# Editing a nanobody against a Megamonas hypermegale sensory transduction regulator

The starting design is a 117-residue nanobody that sits across a surface made mostly of β-strands on its target, a sensory transduction regulator from Megamonas hypermegale. Every structure and every verdict on binding here comes from computation, not experiment.

Target sequence: MNNKAAKFQEYLTANNITGFNHEEFSDEFHTVMFRSRIMIKGQEIPMAIILDDSIYRMIRIQLVSSVENTTEVVSYLNKLNAKYKSYKFYLTEQNNLILDSCIMGKDEDESEVIIAVLNNIIKQMQDEYSDLMHVVWSK

Starting design: QLQLVESGGGLVQAGGSLRLSCTASGSAYRMGWFRQGPGKEREFVAVILVGDGSTYYVDSVKGRFTISRDNAKNTLYLQMNSLKSEDTAVYYCAAILSRGEVFYNYWGKGTRVTVSS

This is the structural model for those sequences.
Amino acid sequence: MNNKAAKFQEYLTANNITGFNHEEFSDEFHTVMFRSRIMIKGQEIPMAIILDDSIYRMIRIQLVSSVENTTEVVSYLNKLNAKYKSYKFYLTEQNNLILDSCIMGKDEDESEVIIAVLNNIIKQMQDEYSDLMHVVWSK
Amino acid sequence: QLQLVESGGGLVQAGGSLRLSCTASGSAYRMGWFRQGPGKEREFVAVILVGDGSTYYVDSVKGRFTISRDNAKNTLYLQMNSLKSEDTAVYYCAAILSRGEVFYNYWGKGTRVTVSS
């Protein structure tokens, strides 16, 4: 387990946070993926914290799988991306709607910052989720 | 749309063995097994990266469970040995379709494993 991931696991244990499962990748940066679920407007949403040997920490949230209304959704996501500073919305090649937040730093123990950013995203998504889903399902 | 169908579940005594199978309708990037015990949340068990065959296991099953895949048949296996009552669960096959994705978006309906003492 890379050092950032080991520190995050220690943080989860010390704070009795039990909702995460992790998977280690055999890749160049020794990626560890911590997967869990978050609650937005009463819906359980998949979320991952992605930690590797780089200076990056990624929070990734899959808001919708397999979007069909892609043109209208992409146009709406552009408006959201202009509004918010710290994360981005996009569709993957499989048309899954993703929210990413990337945190840069040299400190291997930034677990409190990661959780604070995650909590802020959850709070802000309470305000945006309903309008976003209206666009996703408008056809 | 990838379809996953599990089989091989059943009732077995503690210390026994079972082999689960999951037939996939196409190729995937990663395939894995999850399980949900009575009154518990669904948890990760094991994964195989289809391209190079590398594997990862949750600590509680290491040395007892073996994940493998028959590439020609698009079939995923979980060999479960030295079964314990704690292994009682519905076992789900799951997949990540492509390299750019990080979430298991494709799931089977599950197969029940009951380990009696």

Residues are numbered sequentially along each chain, not by an antibody scheme. The binder's third variable loop, CDR3, lies over the strands bearing target Met33, Ala48 and Gln62. Its first two loops, CDR1 and CDR2, and the nearby framework face the target stretch from Asn21 to Ser26. Each round edits the incumbent, the best design so far.

## Round 1: N105D

Binder Asn105, in CDR3, hydrogen-bonds to target Gln62. What happens when its amide becomes a carboxylate?

Result: The variant is a far poorer predicted binder, and the starting design stays. Asp105 hydrogen-bonds to target Gln62 and Asn96, so the contacts do not explain the drop.

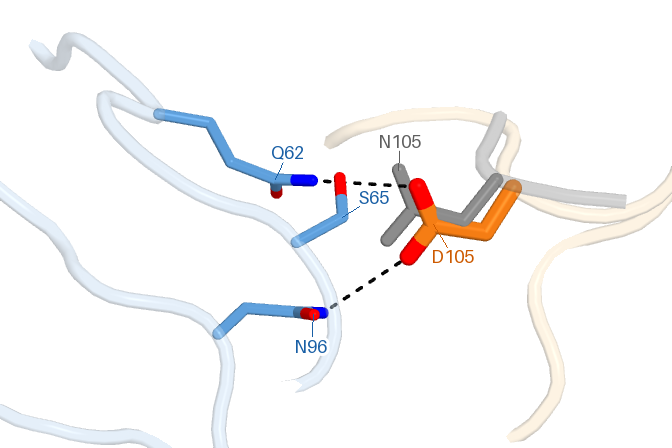
N105D beside target Gln62, Ser65 and Asn96, with the old side chain gray, the new one orange and target residues blue. Here and below, any dashes link polar atoms that lie close in one sampled model; the discussion ignores those that don't recur across predictions.

## Round 2: F103T and Y104F

In CDR3, Phe103 rests against target Pro46 to Ala48 and Arg60 to Gln62, while Tyr104 hydrogen-bonds to target Glu23 and leans on Arg35. How do threonine and phenylalanine compare?

Result: They give a much poorer predicted binder with no reliable pose, and are dropped. Losing the ring at 103, the hydroxyl at 104, or both could be responsible.

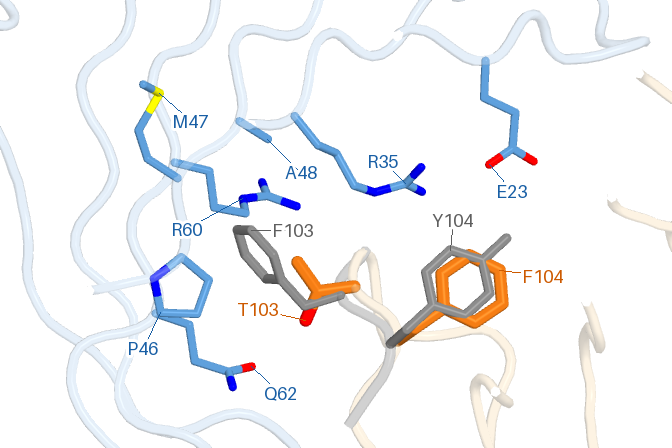
F103T and Y104F overlaid on the incumbent's pose, with target Glu23, Arg35, Pro46, Ala48 and Arg60.

## Round 3: S54K and G100Y

Binder Ser54, in CDR2, grazes target Ser26, and Gly100, in CDR3, has no consistent partner. What do larger side chains do here?

Result: This pair also makes a far poorer predicted binder and is discarded. The nanobody's placement becomes uncertain, and neither the added charge nor the ring replacing a flexible glycine can be singled out.

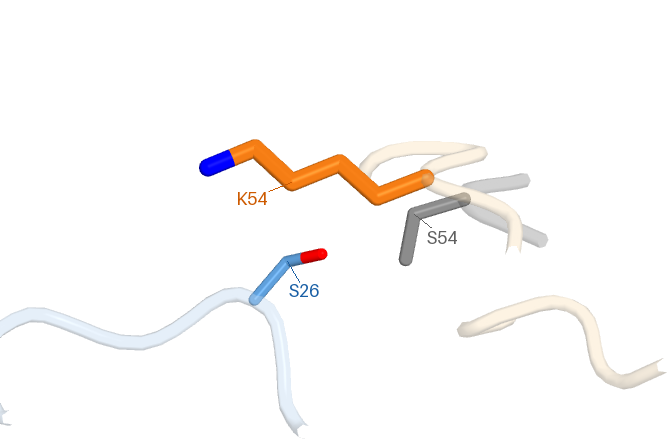
S54K beside target Ser26.

## Round 4: E101F

Binder Glu101, in CDR3, hydrogen-bonds to target Thr92 and Asn96 and lies against Thr92 and Gln94. How does phenylalanine fare there?

Result: The design becomes a much poorer predicted binder without a dependable pose, so Glu101 stays. A phenyl ring cannot make those hydrogen bonds and probably suits this polar patch badly.

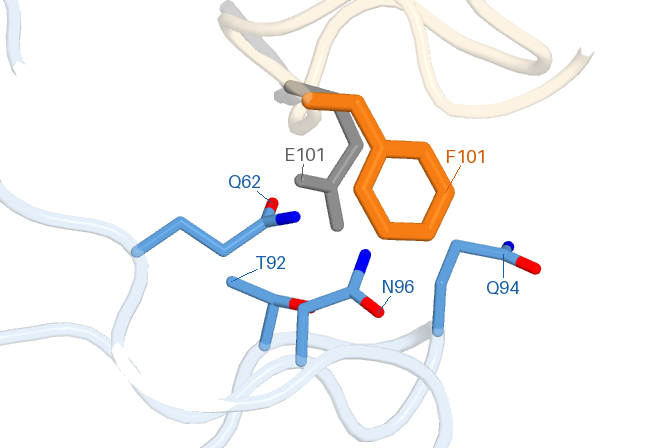
E101F overlaid on the incumbent's pose, near target Gln62, Thr92, Gln94 and Asn96.

## Round 5: Y56H

Binder Tyr56, just past CDR2, lies along target His22, Glu23 and Glu24 and hydrogen-bonds to His22. What does a smaller polar ring change?

Result: Histidine yields a far poorer predicted binder that cannot be placed with confidence, and Tyr56 remains. Histidine may be too short to both cover the strand and reach the hydrogen bond.

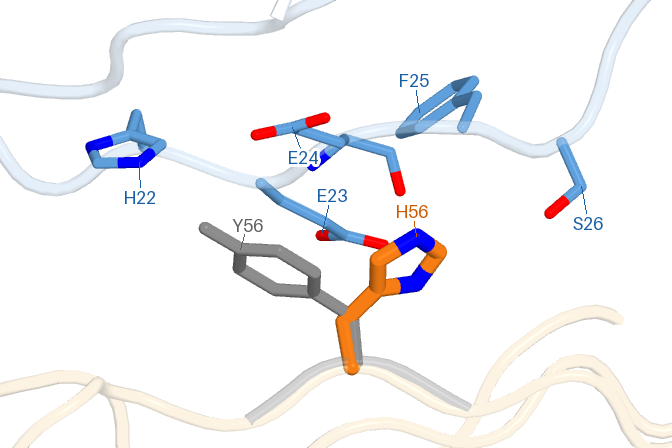
Y56H overlaid on the incumbent's pose, along target His22 to Ser26.

## Round 6: S54Y

Binder Ser54 only brushes target Ser26. What follows from putting tyrosine there?

Result: This is a better predicted binder and becomes the incumbent. Tyr54 hydrogen-bonds to the backbone of target Glu24 and packs against Phe25 and Ser26. Its ring and hydroxyl likely engage surface that serine is too short to reach.

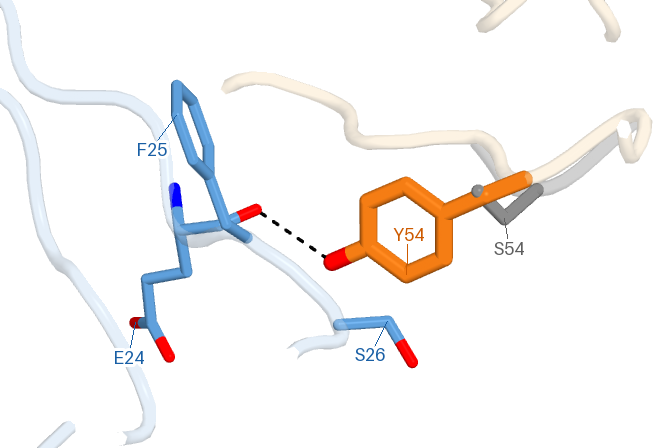
S54Y beside target Glu24, Phe25 and Ser26.

## Round 7: G100H

In the new incumbent, binder Gly100 makes glancing contact with target Arg60. How does histidine compare?

Result: The variant is about as good a predicted binder, and the incumbent stands. His100 merely skims target Glu93, while binder Glu41 gains a salt bridge to target Arg37 with no evident net benefit.

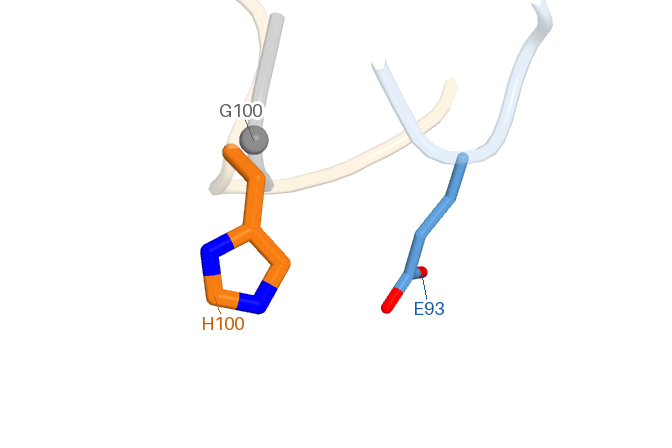
G100H near target Glu93.

## Round 8: Y54R and G100L

Binder Tyr54 meets target Phe25, Ser26 and the Glu24 backbone, and Gly100 grazes target Arg60. What do arginine and leucine bring?

Result: A far poorer predicted binder emerges, and neither edit is kept. Arg54 lies against target Ser26 and hydrogen-bonds to its backbone, while Leu100 scarcely reaches Arg60. Binder Phe44 loses its packing against target Asn21, as does Glu101 against Gln94. Thinner packing may explain the decline, though either edit could cause it.

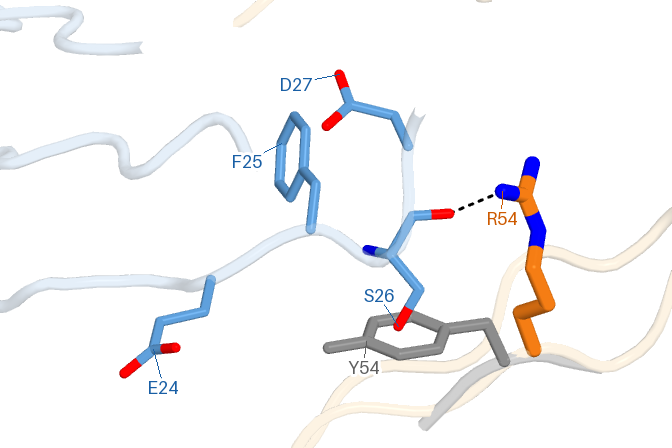
Y54R beside target Glu24, Phe25, Ser26 and Asp27.

## Round 9: Y54K

Binder Tyr54 covers target Phe25 and Ser26 and bonds to the Glu24 backbone. What does lysine do as the sole edit?

Result: Lysine alone makes a much poorer predicted binder, with no settled pose, so Tyr54 stays. A flexible, charged chain apparently cannot stand in for the ring, even with acidic target residues nearby.

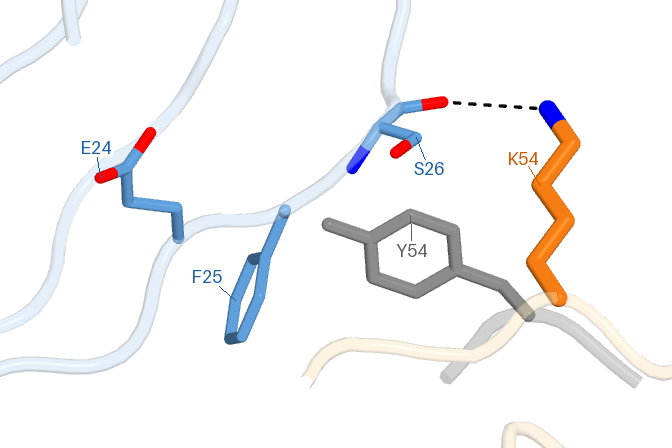
Y54K beside target Glu24, Phe25 and Ser26.

## Round 10: R30F and Y54T

Binder Arg30, in CDR1, forms a salt bridge with target Glu23 and touches Phe25, while Tyr54 contacts target Glu24 to Ser26. How does the design fare with phenylalanine and threonine?

Result: It is a far poorer predicted binder with an uncertain pose, and both edits are dropped. Phenylalanine cannot pair with Glu23 and threonine lacks tyrosine's reach, but their effects cannot be separated here.

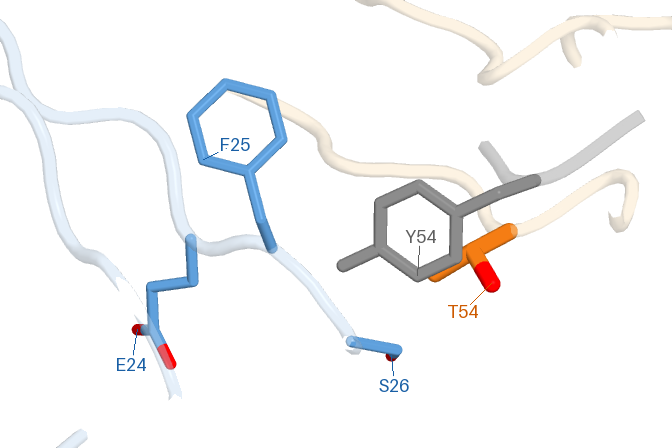
Y54T beside target Glu24, Phe25 and Ser26.

## Round 11: V102Q

Binder Val102, in CDR3, nestles against target Met33 and Arg60 and makes a backbone hydrogen bond to Arg35. What does a longer, polar side chain do?

Result: Glutamine gives a much poorer predicted binder, so Val102 remains. The nanobody adopts a different pose, with Gln102 hydrogen-bonding to target Thr31 and Asp52 and touching Ile50. The original niche probably prefers a compact, nonpolar group.

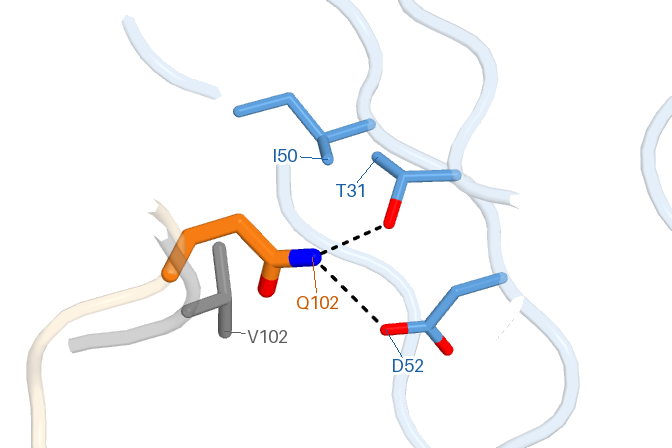
V102Q near target Thr31, Ile50 and Asp52, with the incumbent overlaid on the variant's pose.

## Round 12: Y54K and I96G

Binder Tyr54 engages target Glu24 to Ser26, and Ile96, at the base of CDR3, brushes target Arg35. What comes of lysine and glycine together?

Result: The combination is a far poorer predicted binder, lacks a trustworthy pose and is discarded. Y54K does this on its own in round 9, so little can be inferred about Ile96.

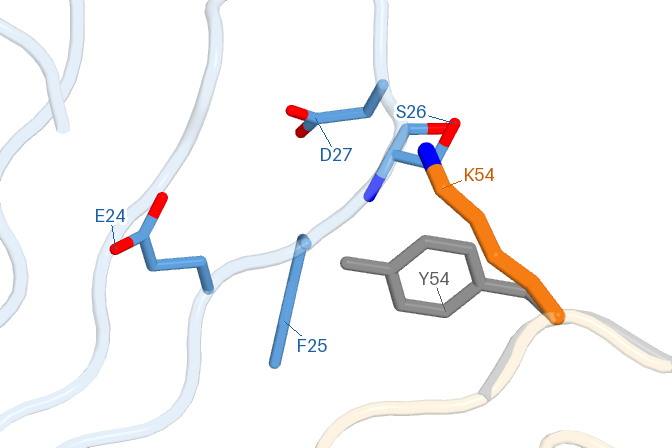
Y54K overlaid on the incumbent's pose, beside target Glu24 to Asp27.

## Round 13: V47R and Y54T

Binder Val47, at the start of CDR2, touches target Glu23, and Tyr54 meets target Phe25, Ser26 and the Glu24 backbone. How do arginine and threonine compare?

Result: Together they make a better predicted binder, the new incumbent. Arg47 forms a salt bridge with target Glu23, packs against Glu23 and Phe25, and hydrogen-bonds to the Glu24 backbone. Thr54 has no lasting contact, so Arg47 seems to take over much of tyrosine's role while adding a charge pair, although neither edit is tested alone.

Elsewhere, binder Phe44 gains contact with target Glu23. Binder Val102 loses its backbone bond to target Arg35, and binder Arg30 now sits near that residue's like charge.

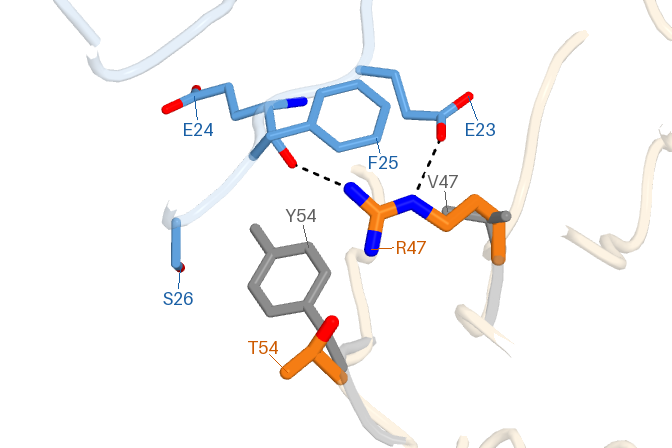
V47R and Y54T beside target Glu23, Glu24, Phe25 and Ser26.

## Round 14: E101Y

Binder Glu101 lies against target Thr92, Gln94 and Asn96, hydrogen-bonding to Thr92 and Asn96. What about a ring that carries a hydroxyl?

Result: Tyrosine produces a much poorer predicted binder with no reliable placement, and Glu101 stays. As with phenylalanine, the bulky ring probably cannot reproduce the carboxylate's fit among these polar side chains.

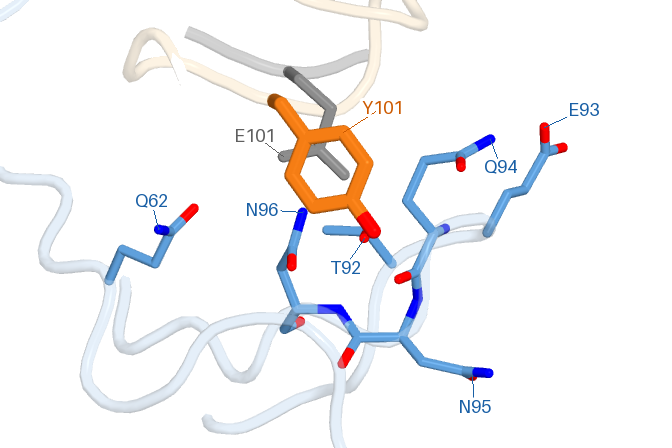
E101Y overlaid on the incumbent's pose, near target Gln62 and Thr92 to Asn96.

## Round 15: R47V and G100Y

Binder Arg47 pairs with target Glu23 and contacts Glu24 and Phe25, while Gly100 skims target Arg60. What happens with valine and tyrosine?

Result: The variant is a far poorer predicted binder with an unresolved pose, and the incumbent holds. With Thr54 present, removing Arg47 plausibly leaves the target Glu24 backbone without a partner. However, G100Y also accompanies the drop in round 3 and may contribute.

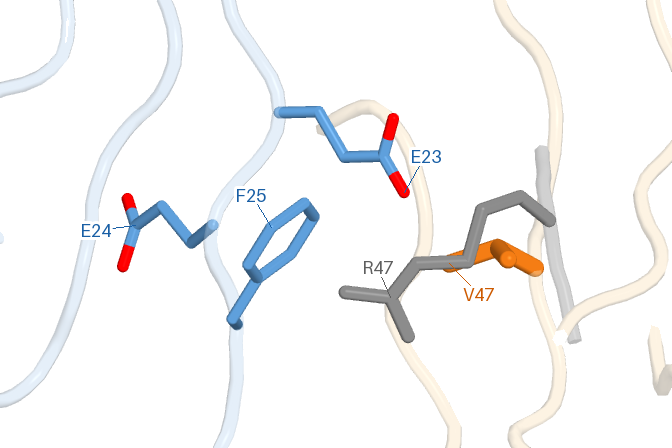
R47V beside target Glu23, Glu24 and Phe25.

## Round 16: Y56H and Y104W

Binder Tyr56 runs along target His22 to Glu24, now hydrogen-bonding to both of them. Binder Tyr104 bonds to target Glu23 and rests on Arg35. How do different rings fare?

Result: They make a much poorer predicted binder that finds no convincing pose, and both tyrosines stay. Y56H alone has a similar effect in round 5, so tryptophan's part is unknown.

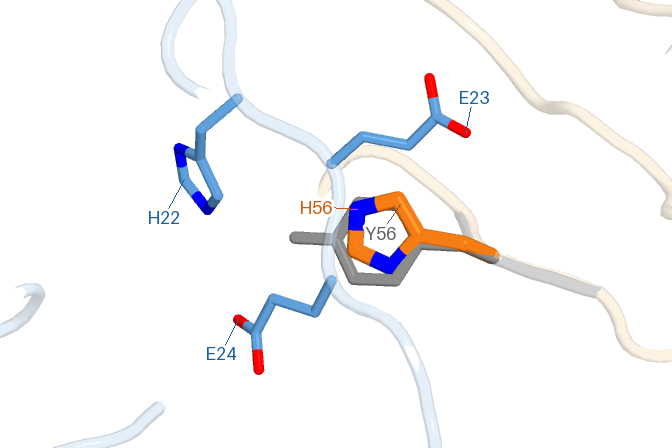
Y56H overlaid on the incumbent's pose, beside target His22, Glu23 and Glu24.

## Round 17: N105D

Binder Asn105 still hydrogen-bonds to target Gln62. What does aspartate do in a design carrying Arg47 and Thr54?

Result: This is a poorer predicted binder, by a smaller margin than in round 1, and Asn105 is kept. Asp105 again bonds to target Gln62 and Asn96. Binder Val102 and Phe103 gain contact with target Arg35, while Glu101 stops packing against Asn96. The contacts offer no clear cause, though a carboxylate sharing Asn96 with Glu101 might repel it.

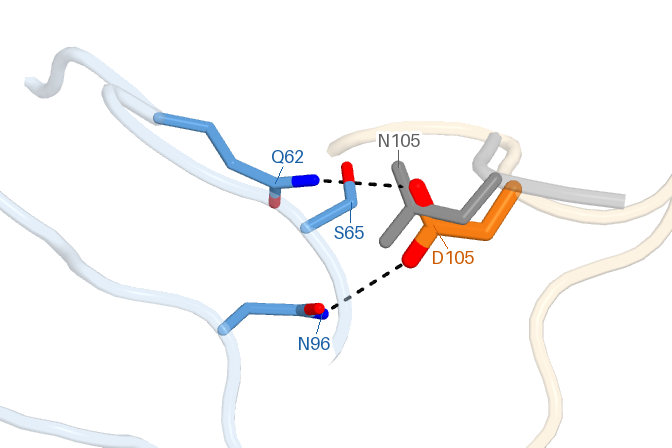
N105D beside target Gln62, Ser65 and Asn96.

## The final design and what the predictions favor

The best design comes from round 13. It differs from the start by V47R and S54T and is a far better predicted binder, with a confidently modelled interface.

Final design: QLQLVESGGGLVQAGGSLRLSCTASGSAYRMGWFRQGPGKEREFVARILVGDGTTYYVDSVKGRFTISRDNAKNTLYLQMNSLKSEDTAVYYCAAILSRGEVFYNYWGKGTRVTVSS

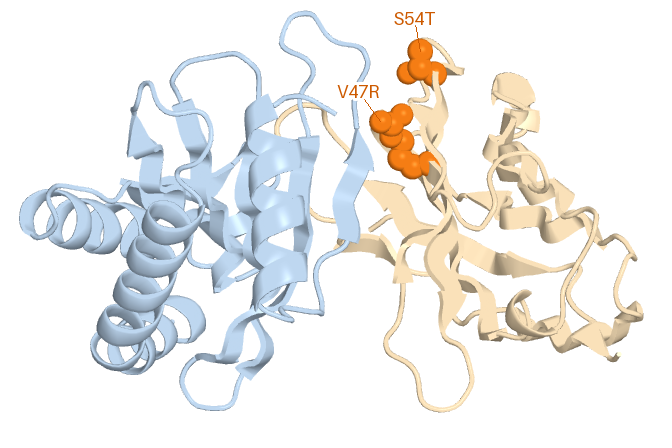
The final complex, with the target pale blue, the binder pale orange and the changed side chains, Arg47 and Thr54, as orange spheres.

The predictions favor surrounding target Glu23 with positive charges and hydrogen-bond donors, here binder Arg30, Arg47 and Tyr104, with Phe44 and Tyr56 laying rings along the same strand. Both improvements include a side chain that covers target Phe25 while bonding to the Glu24 backbone, either tyrosine at binder position 54 or arginine at 47. Threonine at 54 fares well only alongside Arg47.

In CDR3, the predictions favor glutamate at 101 for target Thr92 and Asn96, compact nonpolar valine at 102 for Met33 and Arg60, and a neutral amide at 105 for Gln62. Binder Phe103 provides broad packing, though it is never edited alone, and neither are Arg30 and Tyr104.

The single edits argue against lysine in place of binder Tyr54, histidine at 56, aromatic rings at 101, glutamine at 102 and aspartate at 105. No variant with a larger residue at 100 improves predicted binding, and, as Asp105 shows, an added hydrogen bond does not guarantee a better predicted binder.